Mutations in a minibinder against archaeal ribosomal protein uL18

The target was archaeal uL18, a protein of the large ribosomal subunit. Its binding site spanned helices and loops, with hydrophobic patches set among arginines, and faced two helices and a loop of a 64-residue minibinder.

Target sequence: MARVFVPYKRKQKGRTDYKKRLKLVLSKKPRIVIRKSLKSMNVQLVQYTEKGDKVLLCASSHDIEKMGWKYRSNSIPACYLIGILFGKKMKQAKQEDGVVDIWFYPSTKGSRLYGTIKGIIDAGIEVNAKDVMFPRQERLEGKHIAAIAKKNPNNFSRYNKENLKADDLPKQVEALKKKILENG

Starting binder sequence: HFNPLEQTILEDLREAKAEAEERSREAGDPEVYRMVVAEALLEARDLLDDDEEAVEALRREAFG

The two are predicted to dock like this:
């Protein structure tokens, strides 16, 4: 059985987390922490200290929703946009590279993680991630979903509600990406 | 039996399996396979409006 990750049962989390946390505190470099939930994504730039964690910057699903994103906020295109927003904030704060704490995340749930990281990279930040792990560009841009929707125009009740069309998704990704990059 | 949207997604998942095999082999890394499959299943879930039973049925049929 090819089980990549056993969440809580990895129980060694406490011991592993302690060793990695100690290295992070001793390095004094801020780290990129990507926190996901069932319906959202949150990205933080965190300075680890012995007295506590200090959040220097953040970007989240909520932020892109406030900018007019109406599609699902935990999808690969949404995570890509959150990554672009976060990277833009890092550039504005003159942070030109960063280290992502990838070891906190199970590999089987990492597609949104790597979509987010790709967005950070595309905003101009150098990040410690393997290129081969990134979703293909057409998925990041929403073009793959749009292609499927084009084959089945009558079957997307959620996307066909009022003003949300799946085949418009790539245009909406590009529009928000532009908005994010301009507003910086 | 799958409706037309589900059949289109099934075909997409089968293409994703082939892509996952190719990219994993090229990278020499079995994690690439899992990441490609995970991204395709996330899209299927989005297209099926979180119908987990339908997604699981398609997953079993495609990857089985």
């Amino acid at each position: 059985m090819a089980r990549v990750f056993v969440p809580y049962k990895r129980k060694q989390k406490g011991r592993t987390d302690y060793k990695k946390r100690l290295k992070l505190v001793l390095s004094k470099k801020p780290r990129i922490v990507i926190r996901k939930s069932l319906k959202s994504m949150n990205v933080q730039l965190v300075q680890y200290t012995e007295k506590g964690d200090k959040v220097l910057l953040c970007a989240s699903s909520h932020d892109i929703e406030k900018m007019g994103w109406k599609y699902r906020s935990n999808s690969i295109p949404a995570c890509y946009l959150i990554g672009i927003l976060f990277g833009k904030k890092m550039k504005q704060a003159k942070q030109e590279d960063g280290v992502v704490d990838i070891w906190f995340y199970p590999s089987t749930k990492g597609s949104r993680l790597y979509g987010t990281i790709k967005g950070i990279i595309d905003a101009g930040i150098e990040v410690n991630a393997k290129d081969v792990m990134f979703p293909r560009q057409e998925r990041l841009e929403g073009k793959h979903i749009a292609a499927i929707a084009k084959k089945n125009p009558n079957n997307f009740s959620r996307y066909n509600k009022e003003n949300l069309k799946a085949d418009d998704l790539p245009k909406q990704v590009e529009a928000l990406k532009k908005k994010i990059l301009e507003n910086g | 039996h799958f409706n037309p949207l589900e059949q289109t997604i099934l075909e997409d998942l089968r293409e994703a399996k082939a892509e996952a095999e190719e990219r994993s082999r090229e990278a020499g890394d079995p994690e690439v396979y899992r990441m490609v499959v995970a991204e395709a299943l996330l899209e299927a879930r989005d297209l099926l409006d979180d119908d987990e039973e339908a997604v699981e049925a398609l997953r079993r049929e495609a990857f089985g």

All structures and effects described here are model predictions, untested by experiment. Each mutant of the binder was compared with its parent, the best design up to that point.

The first mutant had threonine in place of Leu5 and glutamate in place of Leu42, and predicted binding was much weaker. Leu5 had rested against target Asn152, Asn155 and Phe156, and Leu42 against target Ile76 and Arg112. The mutant could not be placed reliably, perhaps because both patches had lost a hydrophobic partner.

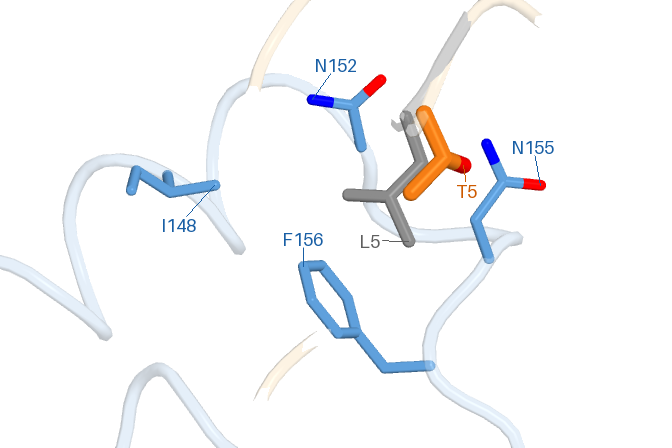
Threonine in place of Leu5, overlaid on the parent's pose near target Asn152 and Phe156, with the old side chain gray, the new one orange and target residues blue. Each close-up shows one of several predicted models, with close polar atoms joined by dashes; the description keeps to bonds found in a majority of the models.

With methionine in place of Arg23 and leucine in place of Glu39, computed binding went down. Arg23 had hydrogen-bonded to the backbone of target Val132 and Phe134, while Glu39 had formed a salt bridge with target Arg139. Neither new side chain can make those bonds, although the mutant's arrangement was uncertain.

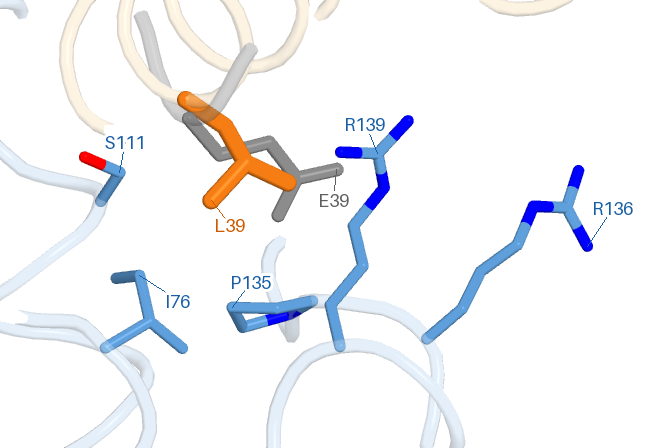
Leucine in place of Glu39, near target Pro135 and Arg139.

Alanine in place of both Arg45 and Leu47 was predicted to be strongly deleterious. No dependable complex emerged. Arg45 had only grazed target Leu38, whereas Leu47 had packed against target Ile148 and Phe156, making loss of the leucine the likelier cause.

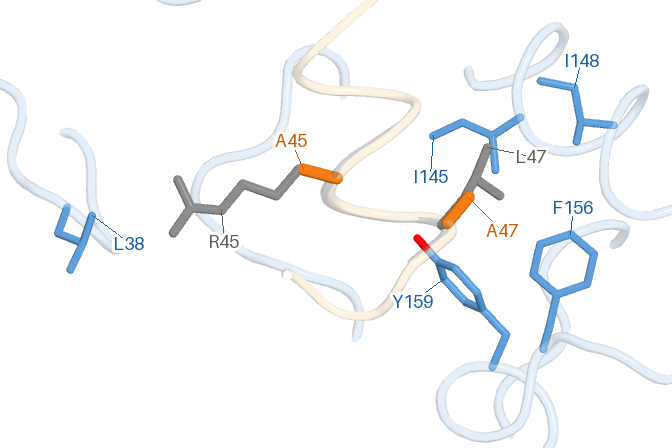
Alanine in place of Arg45 and Leu47, overlaid on the parent's pose near target Leu38, Ile148 and Phe156.

With tyrosine in place of Asp12 and methionine in place of Glu39, computed binding went up. Tyr12 kept the aspartate's contacts with target His144 and Ile148 and added a hydrogen bond to target Arg139. Met39 gave up the salt bridge to Arg139 but still lay against it and target Pro135, and now also reached target Ile76 and Ser111. A flexible, nonpolar chain may suit this partly hydrophobic pocket, though neither mutation was tested alone. This mutant became the parent.

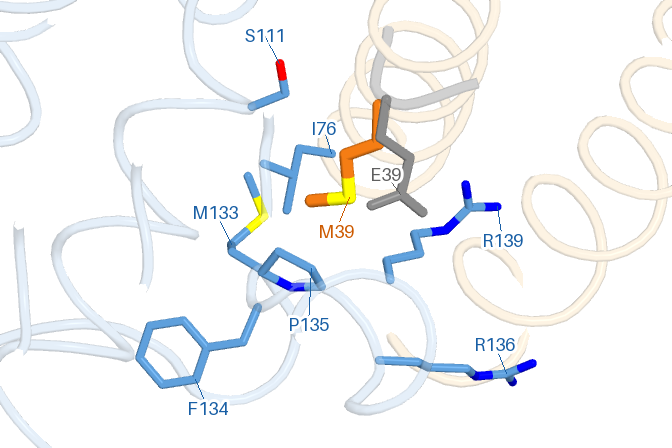
Methionine in place of Glu39, near target Ile76, Ser111, Pro135 and Arg139.

Tyrosine in place of Arg23 and isoleucine in place of Leu47 weakened predicted binding. Ile47 retained the leucine's contacts with target Ile145, Ile148 and Phe156. Tyr23 hydrogen-bonded to target Arg136, but the bonds to the target backbone disappeared, as did the salt bridge from binder Glu19 to Arg136. These losses probably outweighed the new bond.

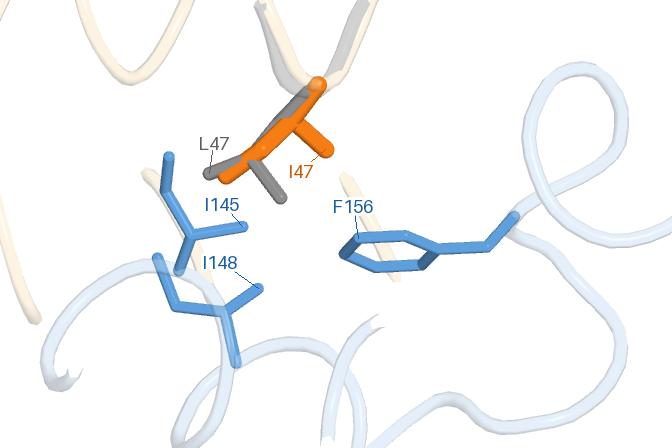
Isoleucine in place of Leu47, near target Ile145, Ile148 and Phe156.

Glycine in place of Leu5, together with serine in place of Asp50, lowered computed binding sharply. Gly5 scarcely reached the patch around target Phe156, and glycine also tends to destabilize helices. Ser50 offered a hydrogen bond to target Arg72 where the aspartate had made salt bridges with target Lys39 and Arg72.

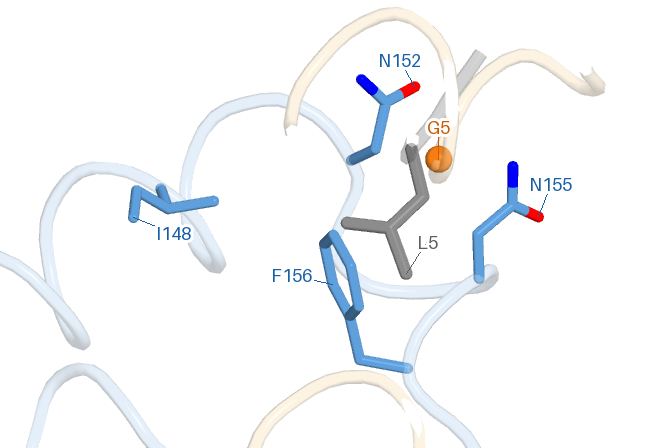
Glycine in place of Leu5, near target Asn152, Asn155 and Phe156.

Leucine in place of Arg23 and tryptophan in place of Met39 were predicted to be deleterious. Trp39 kept the methionine's contacts, extended to target Met133 and Phe134, and hydrogen-bonded to the backbone of target Ser111. Leu23, however, lost the arginine's bonds to the target backbone, which may have cost more than the larger ring gained.

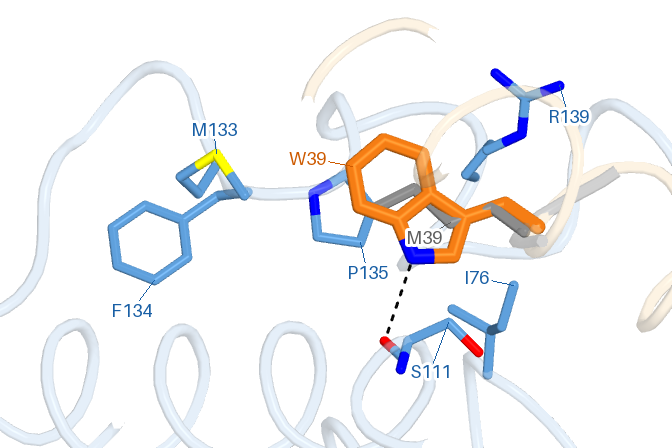
Tryptophan in place of Met39, near target Ser111, Met133 and Phe134.

For glycine in place of Pro4 and arginine in place of Glu19, predicted binding was far weaker. Pro4 had merely brushed target Asn152, but Glu19 had paired with target Arg136 and Arg139. Reversing its charge plausibly caused repulsion, though there was no reliable structure to show this.

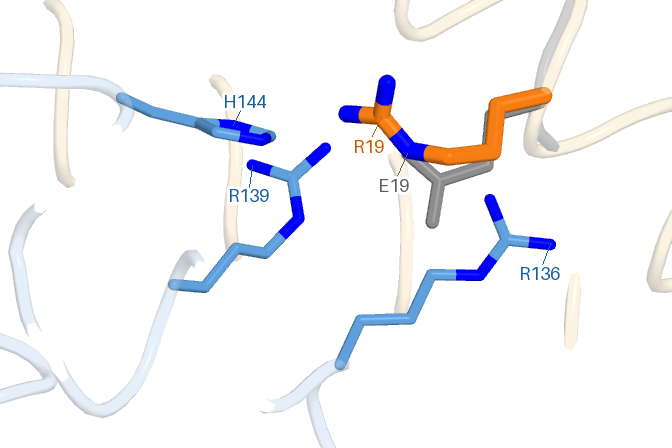
Arginine in place of Glu19, overlaid on the parent's pose near target Arg136 and Arg139.

With alanine in place of Arg23 and methionine in place of Ala27, computed binding fell steeply. The binder's position became uncertain. Alanine cannot supply the arginine's hydrogen bonds, and methionine may have been too bulky where Ala27 had sat against target Val132.

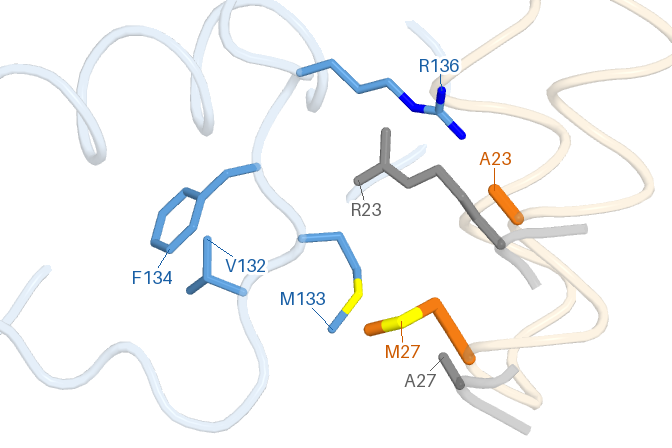
Alanine in place of Arg23 and methionine in place of Ala27, near target Val132, Phe134 and Arg136.

Serine in place of Thr8 and glutamate in place of Met39 made predicted binding much weaker. No trustworthy pose was found. Serine lacks the methyl group of Thr8, which had touched target Ile148 and Lys151, and restoring Glu39 presumably sacrificed the methionine's packing against target Ile76 and Ser111.

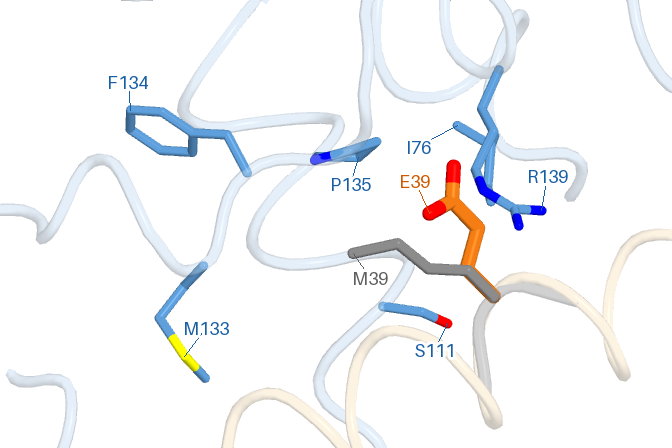
Glutamate in place of Met39, overlaid on the parent's pose near target Ile76, Ser111 and Arg139.

Histidine in place of Ala27 and isoleucine in place of Leu42 were predicted to be highly deleterious. His27 still met target Val132, and Ile42 still met target Ile76 and Arg112. Binder Tyr12 lost its hydrogen bond to target His144, but the contacts did not explain so large a decline.

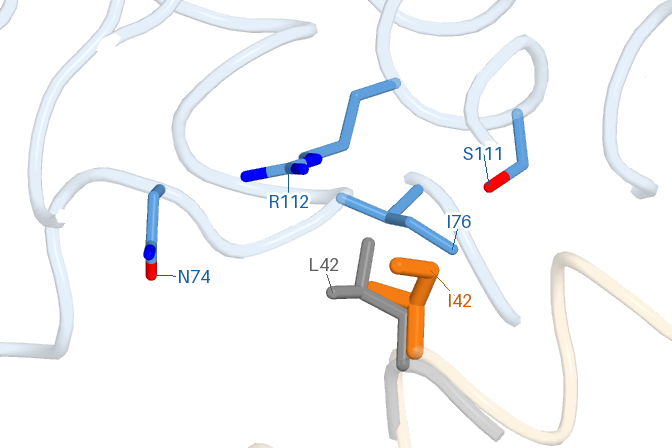
Isoleucine in place of Leu42, near target Ile76 and Arg112.

Aspartate in place of both Thr8 and Glu43 made predicted binding stronger. Asp8 kept the hydrogen bond to target Asn152 but no longer packed against target Ile148 and Lys151, while binder Ile9 gained contact with Ile148. Asp43 preserved the salt bridge to target Arg139 and the contact with target Ile145. Extra negative charge and a shorter acid may suit this basic surface, but the contacts gave no clear reason, and hydrogen bonds to target His144 and Tyr159 were lost elsewhere. This mutant became the parent.

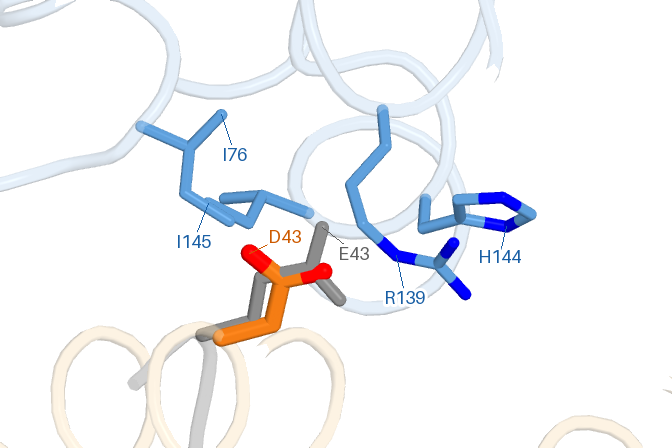
Aspartate in place of Glu43, near target Arg139 and Ile145.

With arginine in place of Glu22 and serine in place of Asp49, computed binding went far down. The complex was poorly defined. Glu22 had lain just within reach of target Arg136, which might repel an arginine, and serine could not maintain the salt bridge from Asp49 to target Arg72.

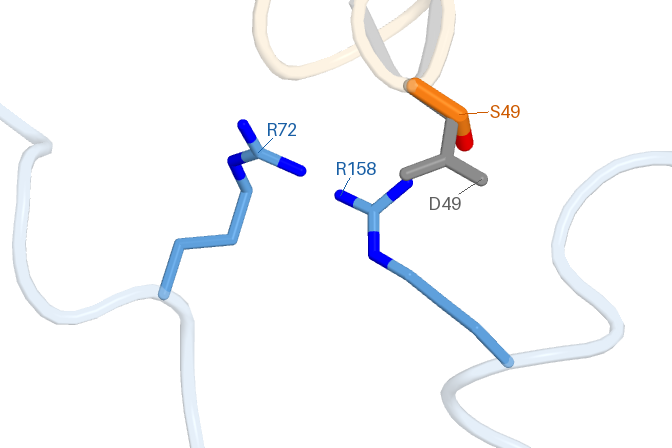
Serine in place of Asp49, overlaid on the parent's pose near target Arg72 and Arg158.

Threonine in place of Asp43, combined with proline in place of Asp49, was predicted to be strongly deleterious. The mutations removed acidic partners of target Arg139 and Arg72, respectively, which may be why no convincing binding mode was found.

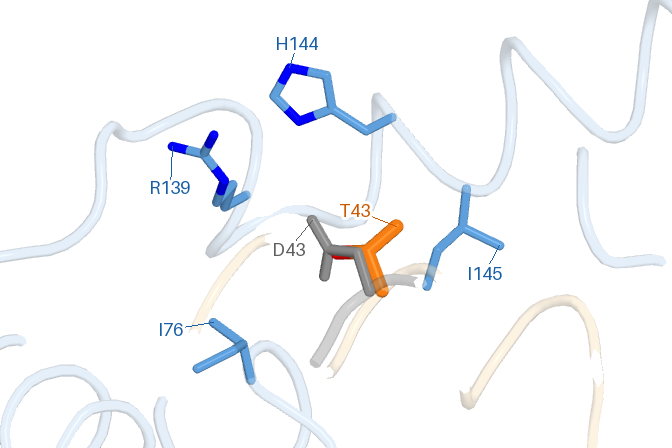
Threonine in place of Asp43, near target Arg139 and Ile145.

Lysine in place of Met39 and tyrosine in place of Leu42 greatly weakened predicted binding. Both original residues had contacted target Ile76. The new geometry was unresolved, but lysine would bring positive charge near target Arg139, and tyrosine might crowd the leucine's site.

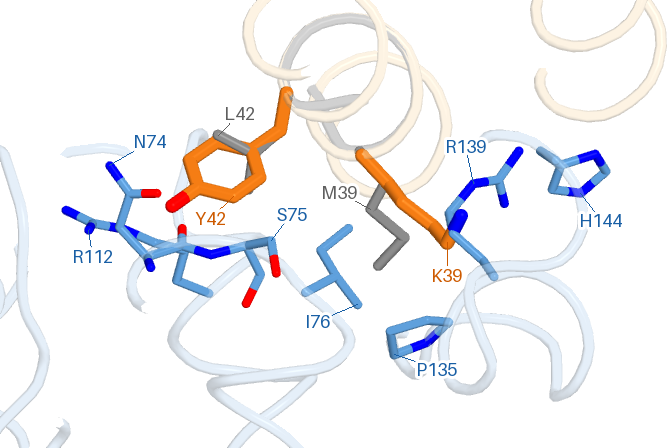
Lysine in place of Met39 and tyrosine in place of Leu42, overlaid on the parent's pose near target Ile76, Arg112 and Arg139.

With glutamine in place of Leu5 and alanine in place of Leu47, computed binding dropped sharply. Both leucines had packed against target Phe156. A polar chain and a short one probably left that ring poorly covered, although the binder could not be positioned with confidence.

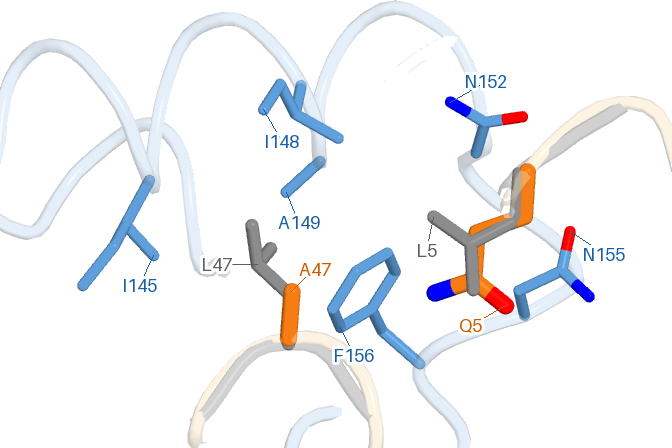
Glutamine in place of Leu5 and alanine in place of Leu47, overlaid on the parent's pose near target Ile148 and Phe156.

For methionine in place of Ala27 and tyrosine in place of Asp43, predicted binding was much weaker. No clear interface emerged. Added bulk beside target Val132 and loss of the salt bridge to target Arg139 could each have contributed.

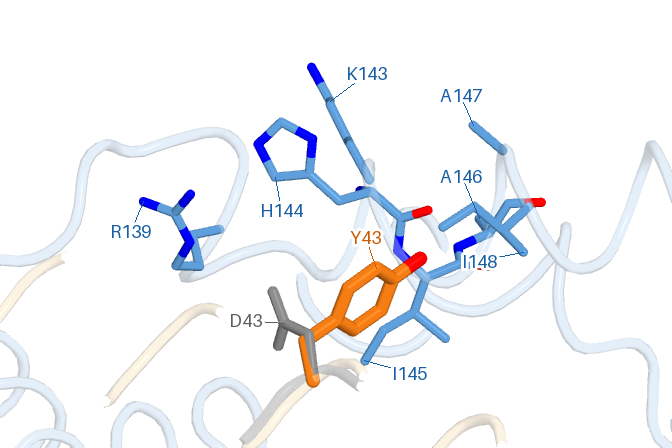
Tyrosine in place of Asp43, overlaid on the parent's pose near target Arg139, His144 and Ile145.

The best design overall carried aspartate in place of Thr8, tyrosine in place of Asp12, methionine in place of Glu39 and aspartate in place of Glu43. Its predicted binding was much stronger than that of the starting binder, and its interface was modelled with confidence.

Final binder sequence: HFNPLEQDILEYLREAKAEAEERSREAGDPEVYRMVVAMALLDARDLLDDDEEAVEALRREAFG

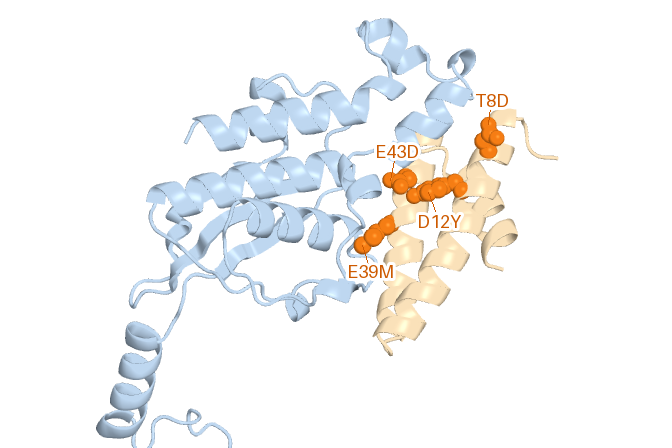
The final complex, with the target pale blue, the binder pale orange and side chains that differ from the start shown as orange spheres.

Because mutations came in pairs, preferences at single positions remain inferences. The predictions favored leucines at binder positions 5 and 47 around target Phe156, and methionine at 39 with leucine at 42 over target Ile76. Around these nonpolar contacts, they favored acids facing the target's arginines: binder Glu19 and Asp43 toward target Arg139, Glu19 also toward Arg136, and the binder's loop residues Asp49 and Asp50 toward target Arg72. Binder Asp8 and Tyr12 supplied hydrogen bonds to target Asn152 and Arg139, and Arg23 appeared worth keeping despite its charge, probably for its bonds to the target backbone. The predictions argued against making the leucines smaller, polar or beta-branched, enlarging Ala27, removing the acids at 19, 43, 49 or 50, and adding positive charge near target Arg136 and Arg139.